Substitutions in a minibinder against a bovine viral diarrhea virus helicase domain

The target is the helicase ATP-binding domain of the bovine viral diarrhea virus genome polyprotein.

Target sequence: ITSMNRGDFKQITLATGAGKTTELPKAVIEEIGRHKRVLVLIPLRAAAESVYQYMRLKHPSISFNLRIGDMKEGDMATGITYASYGYFCQMPQPKLRAAMVEYSYIFLDEYHCATPEQLAIIGKIHRFSESIRVVAMTATPAGSVTTTGQKHPIEEFIA

Starting binder sequence: HLSPKERLKFYKSQLKRFKKEAKKLELISDFAIRLREIFLPTADKVIAEIEEVQNNPEKNSKKAREKIKKYFFALKEVFEEIKDIAKKEKEKQ

Computed backbone of the complex, before any changes:
Amino acid sequence: ITSMNRGDFKQITLATGAGKTTELPKAVIEEIGRHKRVLVLIPLRAAAESVYQYMRLKHPSISFNLRIGDMKEGDMATGITYASYGYFCQMPQPKLRAAMVEYSYIFLDEYHCATPEQLAIIGKIHRFSESIRVVAMTATPAGSVTTTGQKHPIEEFIA
Amino acid sequence: HLSPKERLKFYKSQLKRFKKEAKKLELISDFAIRLREIFLPTADKVIAEIEEVQNNPEKNSKKAREKIKKYFFALKEVFEEIKDIAKKEKEKQ
């Protein structure tokens, strides 16, 4: 994952509790530099806030930011930003592009279970995918065990 | 000016058309192919939700209709994005 180029899209499947929203973004920011910016999109506001609070306390040497609804923590200048998909729902396309291209990596949590609104955000991100690195993540308890070499996660089993 | 009943029928008809057209598009990039793969069953779920409201008057609330409206326009946007991708990929060939 840390060898990805801008324009790359990678799908990964990790076991529940394997650190997809914690250890994976941390490993990436530590490899590329803590001064860089990483975005993690999480479907549920409560889950995004929970991960943010946990990581902020556990890793004080890394900058963490939160954006869910009206709640804003951190300045977003560096480090890892946890956000809900809904936070971006209202942004016009030019503003969304300007915000997203500043991230070195964008992680899409629970990519497989998109609501229509989440899918619309994912589609907007696609418009500038050549400028970013996208990692689509899912936790599949059944039907998928491939985490490398797979171009299409087995999302139809999760539905 | 469409009635609520006519509006639900319109949304359903359009979602079925979006699905049919999206299936025919030639897509090359993995991201685009994946986007369509998620789009199709998501559209089916919204169609089913519309049908449930149509068949069950007690579920036809203002809240339910506003949810369906938001989902319809979100899916319309996704369909337009997929279509635009297919056009651009075809022009490069």
């Amino acid at each position: 994952i840390t060898s990805m180029n801008r324009g790359d899209f990678k799908q990964i499947t990790l076991a529940t509790g394997a650190g997809k929203t914690t250890e994976l973004p941390k490993a990436v920011i530590e490899e590329i530099g803590r001064h860089k910016r990483v975005l993690v999109l999480i479907p549920l506001r409560a889950a995004a806030e929970s991960v943010y609070q946990y990581m902020r306390l556990k890793h004080p040497s890394i900058s963490f930011n939160l954006r869910i609804g009206d709640m804003k923590e951190g300045d977003m200048a560096t480090g890892i930003t946890y956000a809900s998909y809904g936070y971006f729902c209202q942004m016009p396309q030019p503003k969304l592009r300007a915000a997203m291209v500043e991230y070195s990596y964008i992680f899409l949590d629970e990519y497989h279970c998109a609501t229509p609104e989440q899918l619309a955000i994912i589609g907007k991100i696609h418009r500038f995918s050549e400028s970013i690195r996208v990692v689509a993540m899912t936790a599949t308890p059944a039907g998928s065990v491939t985490t490398t070499g797979q171009k299409h996660p087995i999302e139809e089993f999760i539905a | 000016h469409l009635s609520p009943k006519e509006r639900l029928k319109f949304y359903k008809s359009q979602l079925k058309r979006f699905k049919k057209e999206a299936k025919k598009l030639e897509l090359i990039s993995d991201f685009a192919i994946r986007l369509r793969e998620i789009f199709l069953p998501t559209a089916d779920k919204v169609i089913a939700e519309i049908e449930e409201v149509q068949n069950n008057p007690e579920k036809n609330s203002k809240k339910a209709r506003e949810k369906i409206k938001k989902y319809f326009f979100a899916l319309k946007e996704v369909f337009e994005e997929i279509k635009d991708i297919a056009k651009k990929e075809k022009e490069k060939q």

All structures and binding outcomes here are computed predictions, not measurements.

1. We begin with L35->K and V46->R, both in the binder's second helix. L35 rests against target L119 and G123, while V46 grazes target P116. The pair is expected to hurt badly, so the starting design remains the parent, the design we build on. No reliable bound arrangement emerges, perhaps because positive charges suit this nonpolar surface poorly.

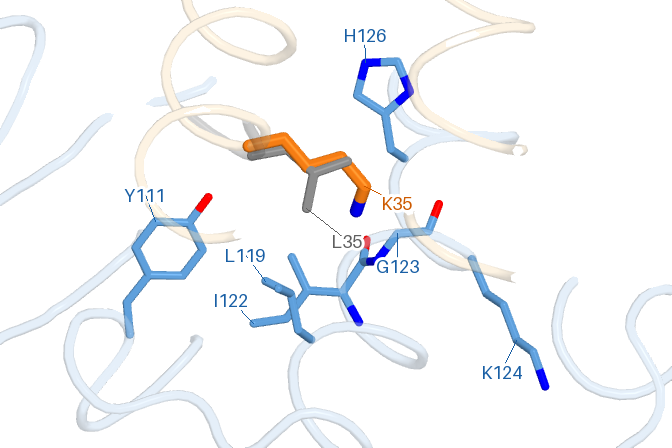
L35->K, laid onto the parent's pose near target L119, I122 and G123, with the old side chain gray, the new one orange and target residues blue. Throughout, dashed lines are the polar contacts of just the one model drawn; the text follows the consensus of the predictions, so the two can differ.

2. V78->A trims a third-helix valine that touches target L119 and A120. This alone is expected to hurt greatly, and the binder cannot be placed with confidence. Alanine probably leaves a gap where the valine's methyl groups meet the target.

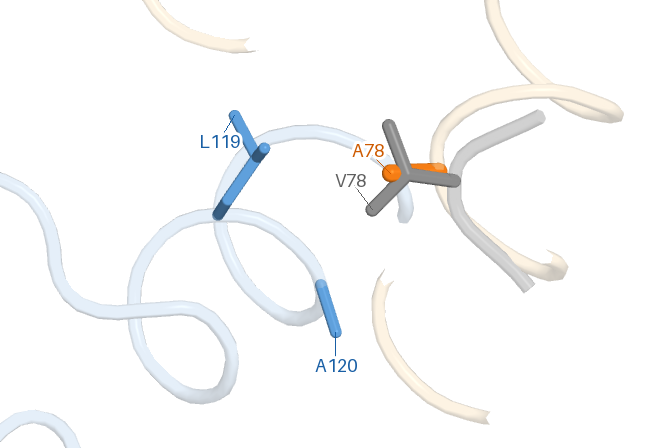
V78->A beside target L119 and A120.

3. Next come D30->E and L35->V in the second helix. D30 has no lasting target contact, and L35 meets target L119 and G123. Together they are expected to hurt. The pose is uncertain, though the shorter, branched valine may fail to reach the surface that leucine covers.

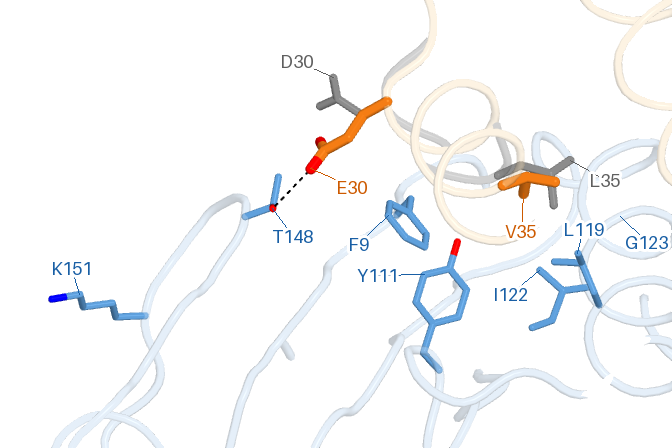
L35->V and D30->E, with target residues including L119, G123 and K151.

4. A74->Y puts a large ring in the third helix, where alanine lies against target P116 and E117. It is expected to make little difference, and the parent stays. Tyrosine keeps those neighbors and adds target A120, so there seems to be room here, but little reward for filling it.

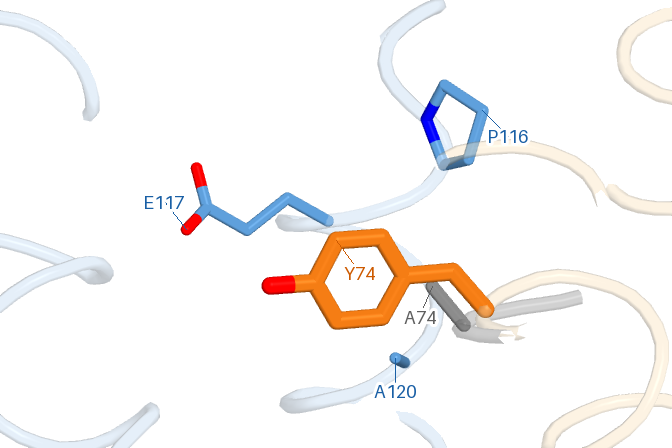
A74->Y beside target P116, E117 and A120.

5. This variant combines I38->L and T42->S in the second helix. I38 contacts target Y111 and L119, and T42 contacts target P116 and L119. The combination is expected to help, and it becomes the parent. L38 additionally reaches target H112, S42 only brushes the threonine's partners, and binder F31 loses target S129. Leucine's shape may fit better, but neither substitution is tested alone.

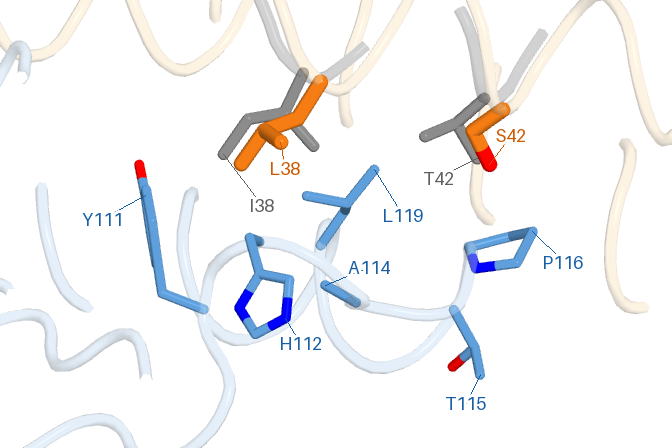
I38->L and T42->S among target Y111, H112, P116 and L119.

6. L75->F enlarges a third-helix residue that sits against target P116. The change is expected to hurt severely, and no dependable pose results. Phenylalanine is still hydrophobic, so the likely trouble is a rigid ring too bulky for the space.

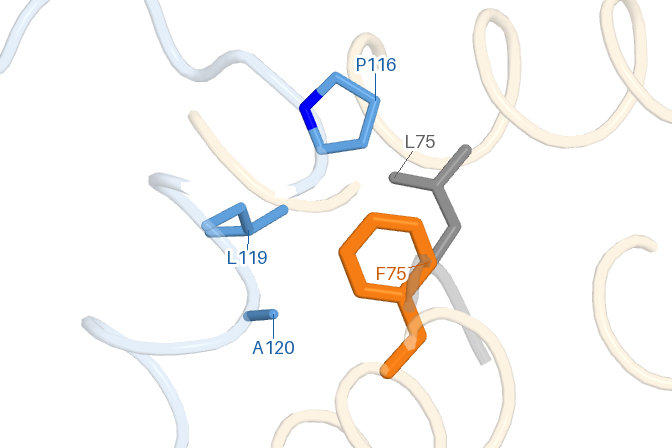
L75->F near target P116, L119 and A120.

7. Now we take F31->Y in the second helix with L75->Y in the third. F31 touches target F9, I122 and H126, and L75 touches target P116. These are expected to hurt a great deal, leaving the binder without a convincing placement. Given variant 6, a ring at position 75 could be explanation enough, although F31->Y may contribute.

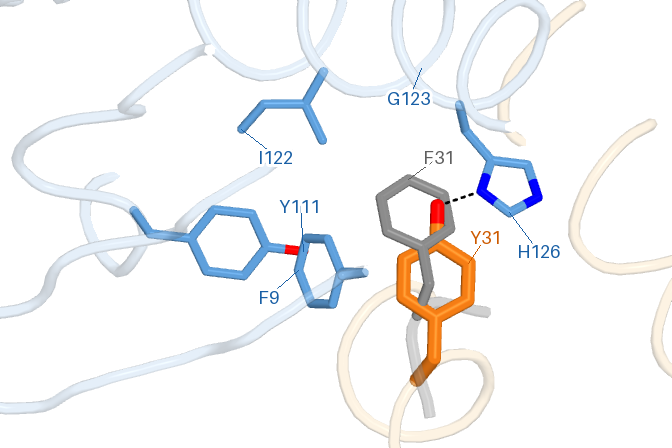
F31->Y near target F9, I122 and H126.

8. Y71->V removes a third-helix ring that spans target P116 and E117. This is expected to hurt. Valine retains the proline contact but loses E117, which suggests that the tyrosine's reach matters.

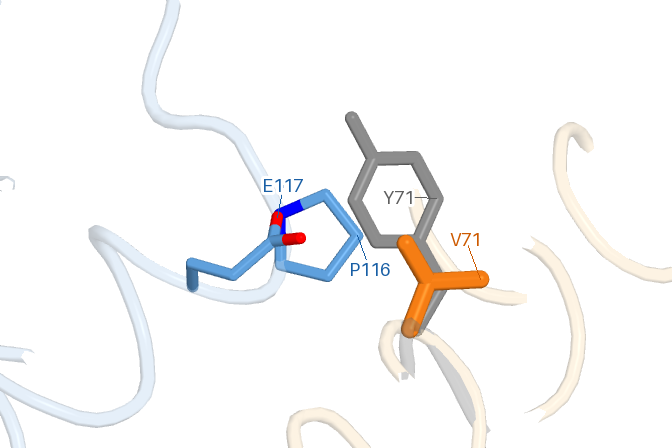
Y71->V beside target P116 and E117.

9. A74->E and E81->M both fall in the third helix. A74 adjoins target P116 and E117, while E81 lies against target G123 and forms a salt bridge with target R127. The pair is expected to hurt substantially. E74 hydrogen-bonds to the backbone of E117 but brings like charges together, and M81 touches target A120 and G123 with no salt bridge. Binder R34 also stops packing against target Q11, as does binder Y71 against E117. Either charge change could be responsible.

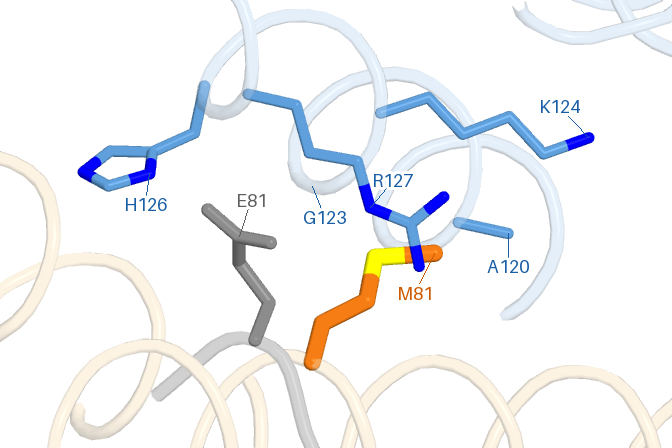
E81->M with target A120, G123 and R127.

10. Methionine enters the second and third helices through E37->M and A74->M. E37 has no regular partner on the target, whereas A74 meets target P116 and E117. The substitutions are expected to hurt markedly. M37 stays clear of the target and M74 keeps the alanine's neighbors, but the binder moves, and its R34 and Y71 lose the same contacts as in variant 9. Since position 74 accepts tyrosine, size alone does not explain this.

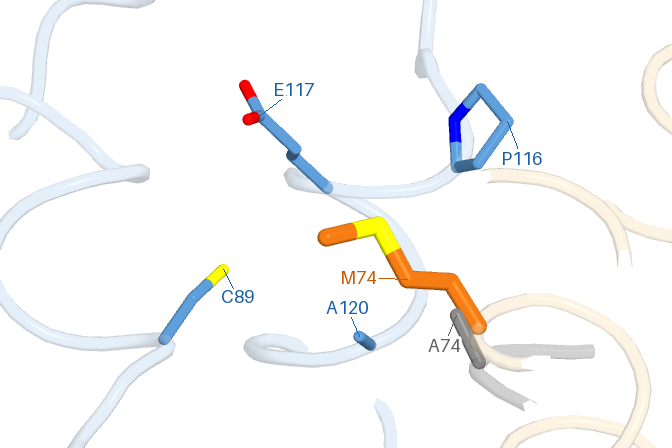
A74->M with target C89, P116, E117 and A120.

11. F31->Y returns, now with I85->L in the third helix. F31 sits among target F9, I122 and H126, and I85 also leans on H126. This pairing is expected to hurt. Y31 trades packing against I122 for a hydrogen bond to its backbone, L85 only skims H126, and binder K45 gains target F157. Looser nonpolar packing at either substituted site may outweigh the gains.

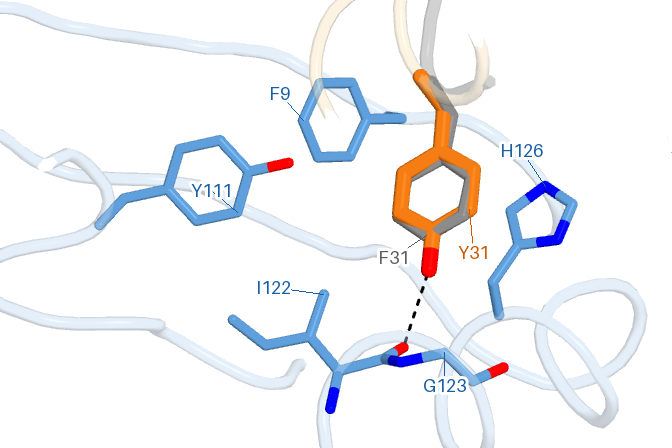
F31->Y among target F9, Y111, I122 and H126.

12. K70->R exchanges one positive side chain for another in the third helix. In the current parent, K70 touches target E117 without a salt bridge. The exchange is expected to help and is carried forward. The binder repositions, and R70 forms a salt bridge with E117, plausibly because arginine's longer, broader charged end reaches the carboxylate more easily.

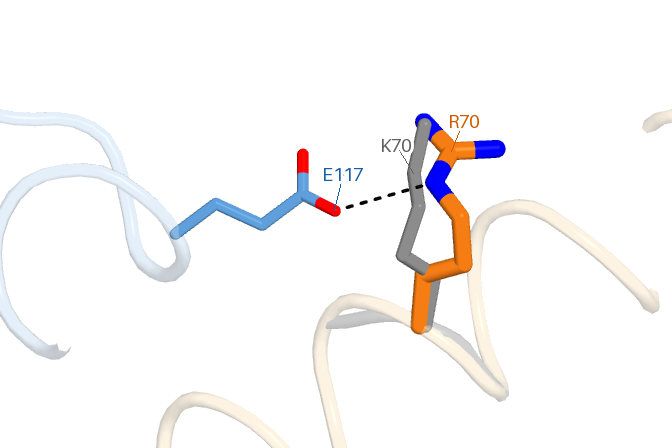
K70->R beside target E117, with the old binder laid onto the new pose.

13. Consider L35->Y in the second helix with E77->Q in the third. By now L35 makes only glancing contact with target L119, and E77 has a salt bridge to target K124. The two are expected to help, giving us a new parent. In a shifted pose, Y35 covers target L119 and G123 and hydrogen-bonds to the L119 backbone, while Q77 bonds to the backbone of target C89. Binder F31, R34 and L38 gather on target I154, giving up contacts with target F9 and H112. The benefit may come from this whole rearrangement, so neither substitution takes sole credit.

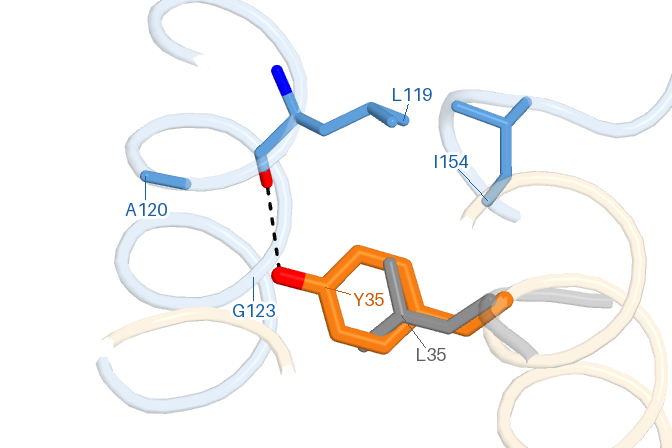
L35->Y near target L119, G123 and I154, with the old binder laid onto the new pose.

14. Y35->S replaces the ring lying over target L119 and G123, and F73->Y adds a hydroxyl to a third-helix ring touching target Q90. This variant is expected to hurt binding sharply. The binder shifts, S35 hydrogen-bonds to target H126, and Y73 finds no stable partner. Binder R34 and L38 leave target I154, and binder Q77 loses its bond to target C89. Losing the ring at position 35 is a plausible cause, though F73->Y may share the blame.

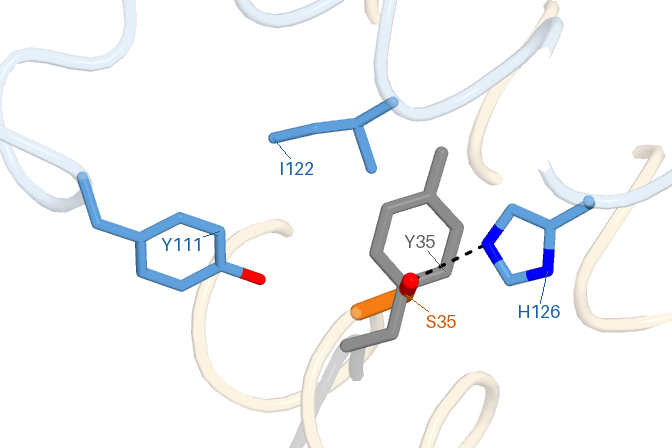
Y35->S near target Y111, I122 and H126, with the old binder laid onto the new pose.

15. R17->Y takes us to the first helix, where the arginine makes no consistent target contact. It is expected neither to help nor to hurt, and is not kept. Y17 also stays off the target, yet binder F31, R34 and L38 move from target I154 to target F9, Q11 and Y111, respectively. The second helix may have two comparably good placements.

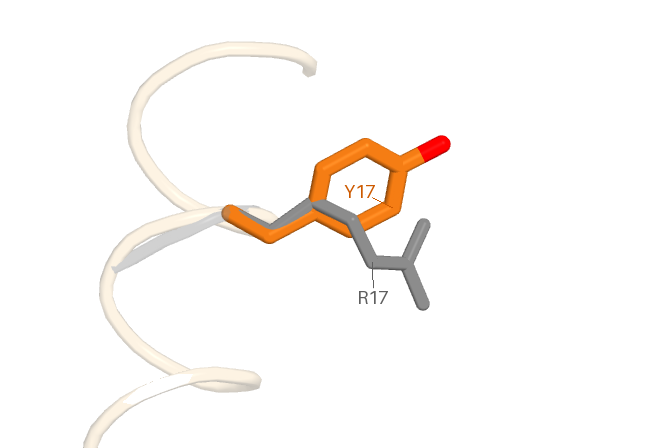
R17->Y, with the old binder laid onto the new pose and no target residue close enough to draw.

16. With V78->F, we enlarge the valine that meets target L119 and A120. The larger residue is expected to hurt badly. F78 reaches target G123 instead of A120, and binder Y35 leaves L119 for target I122 and H126, losing its backbone hydrogen bond. Alongside variant 2, this suggests a site closely sized for valine.

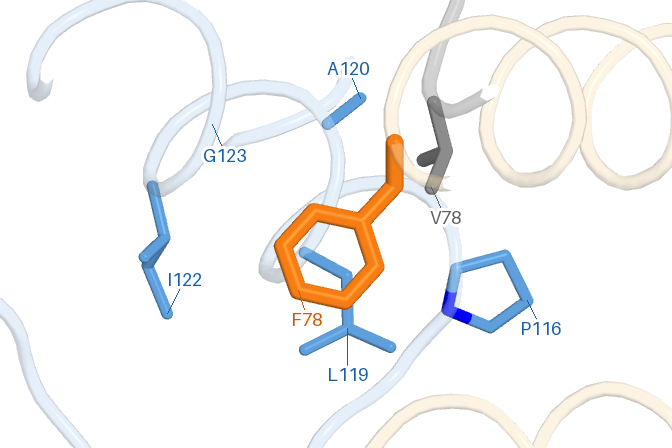
V78->F among target L119, A120, I122 and G123.

17. F31->L replaces a ring that now contacts target H126, H152 and I154. Little change in binding is expected, and the parent stands. Leucine keeps I154 and finds target F157, while target K124 swaps its salt bridge with binder E81 for a hydrogen bond with binder Q77. A nonpolar side chain apparently suffices here, aromatic or not.

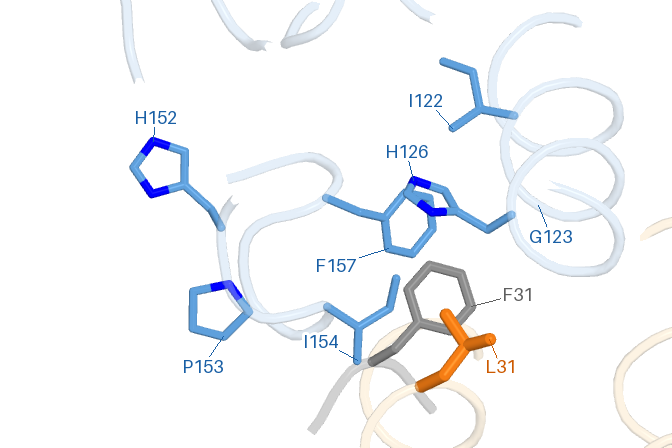
F31->L with target H126, H152, I154 and F157.

18. Y35->M alters only the tyrosine that covers target L119 and G123 and bonds to the L119 backbone. Methionine is expected to hurt. It lightly brushes target L119, I122 and G123, and the binder shifts, taking its F31, R34 and L38 off target I154. The tyrosine thus appears to matter in its own right, through its ring, its hydroxyl or both.

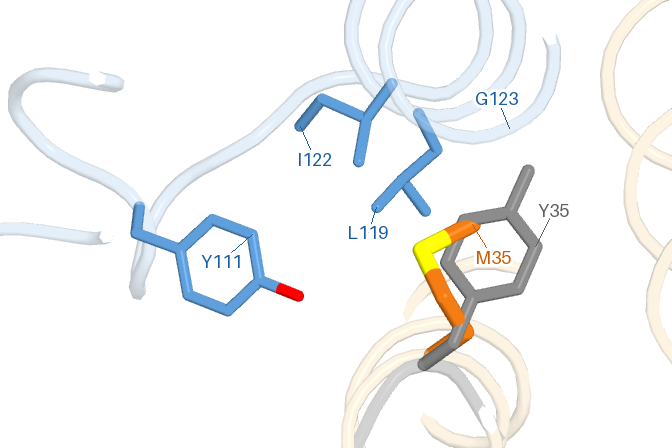
Y35->M near target L119, I122 and G123, with the old binder laid onto the new pose.

The best design overall is variant 13, which carries L35->Y, I38->L, T42->S, K70->R and E77->Q. Together these are expected to help greatly relative to the start, and the interface is predicted with confidence.

Final binder sequence: HLSPKERLKFYKSQLKRFKKEAKKLELISDFAIRYRELFLPSADKVIAEIEEVQNNPEKNSKKAREKIKRYFFALKQVFEEIKDIAKKEKEKQ

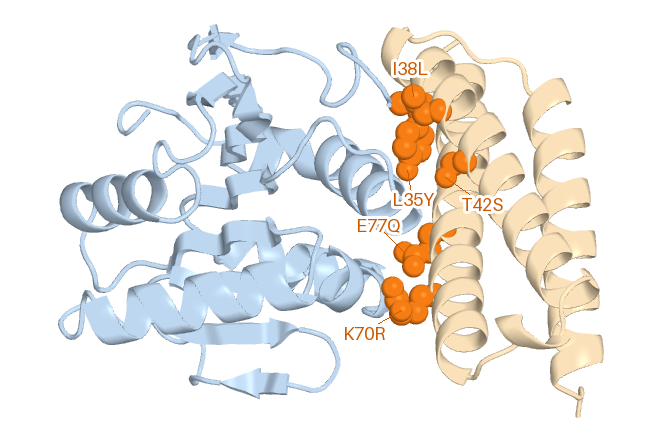
The final complex, with the target pale blue, the binder pale orange and side chains that differ from the start as orange spheres.

The predictions favor a binder whose second and third helices fit closely around target P116, L119, A120 and G123. On the binder, that means valine at 78, leucine at 75, the reach of tyrosine at 71, and a tyrosine at 35 that both packs and bonds to the target backbone. Nonpolar residues at binder positions 31 and 38 extend the patch toward target I154, with phenylalanine or leucine serving at 31.

Around this core, they favor complementary polar groups: arginine at binder position 70 for target E117 and, less directly tested, glutamine at 77 for the backbone of target C89 and glutamate at 81 for target K124 and R127. They disfavor rings at 75, alanine or phenylalanine at 78, valine at 71, and giving up the tyrosine at 35. Paired substitutions also suggest avoiding a charge against the nonpolar core or an acid next to target E117.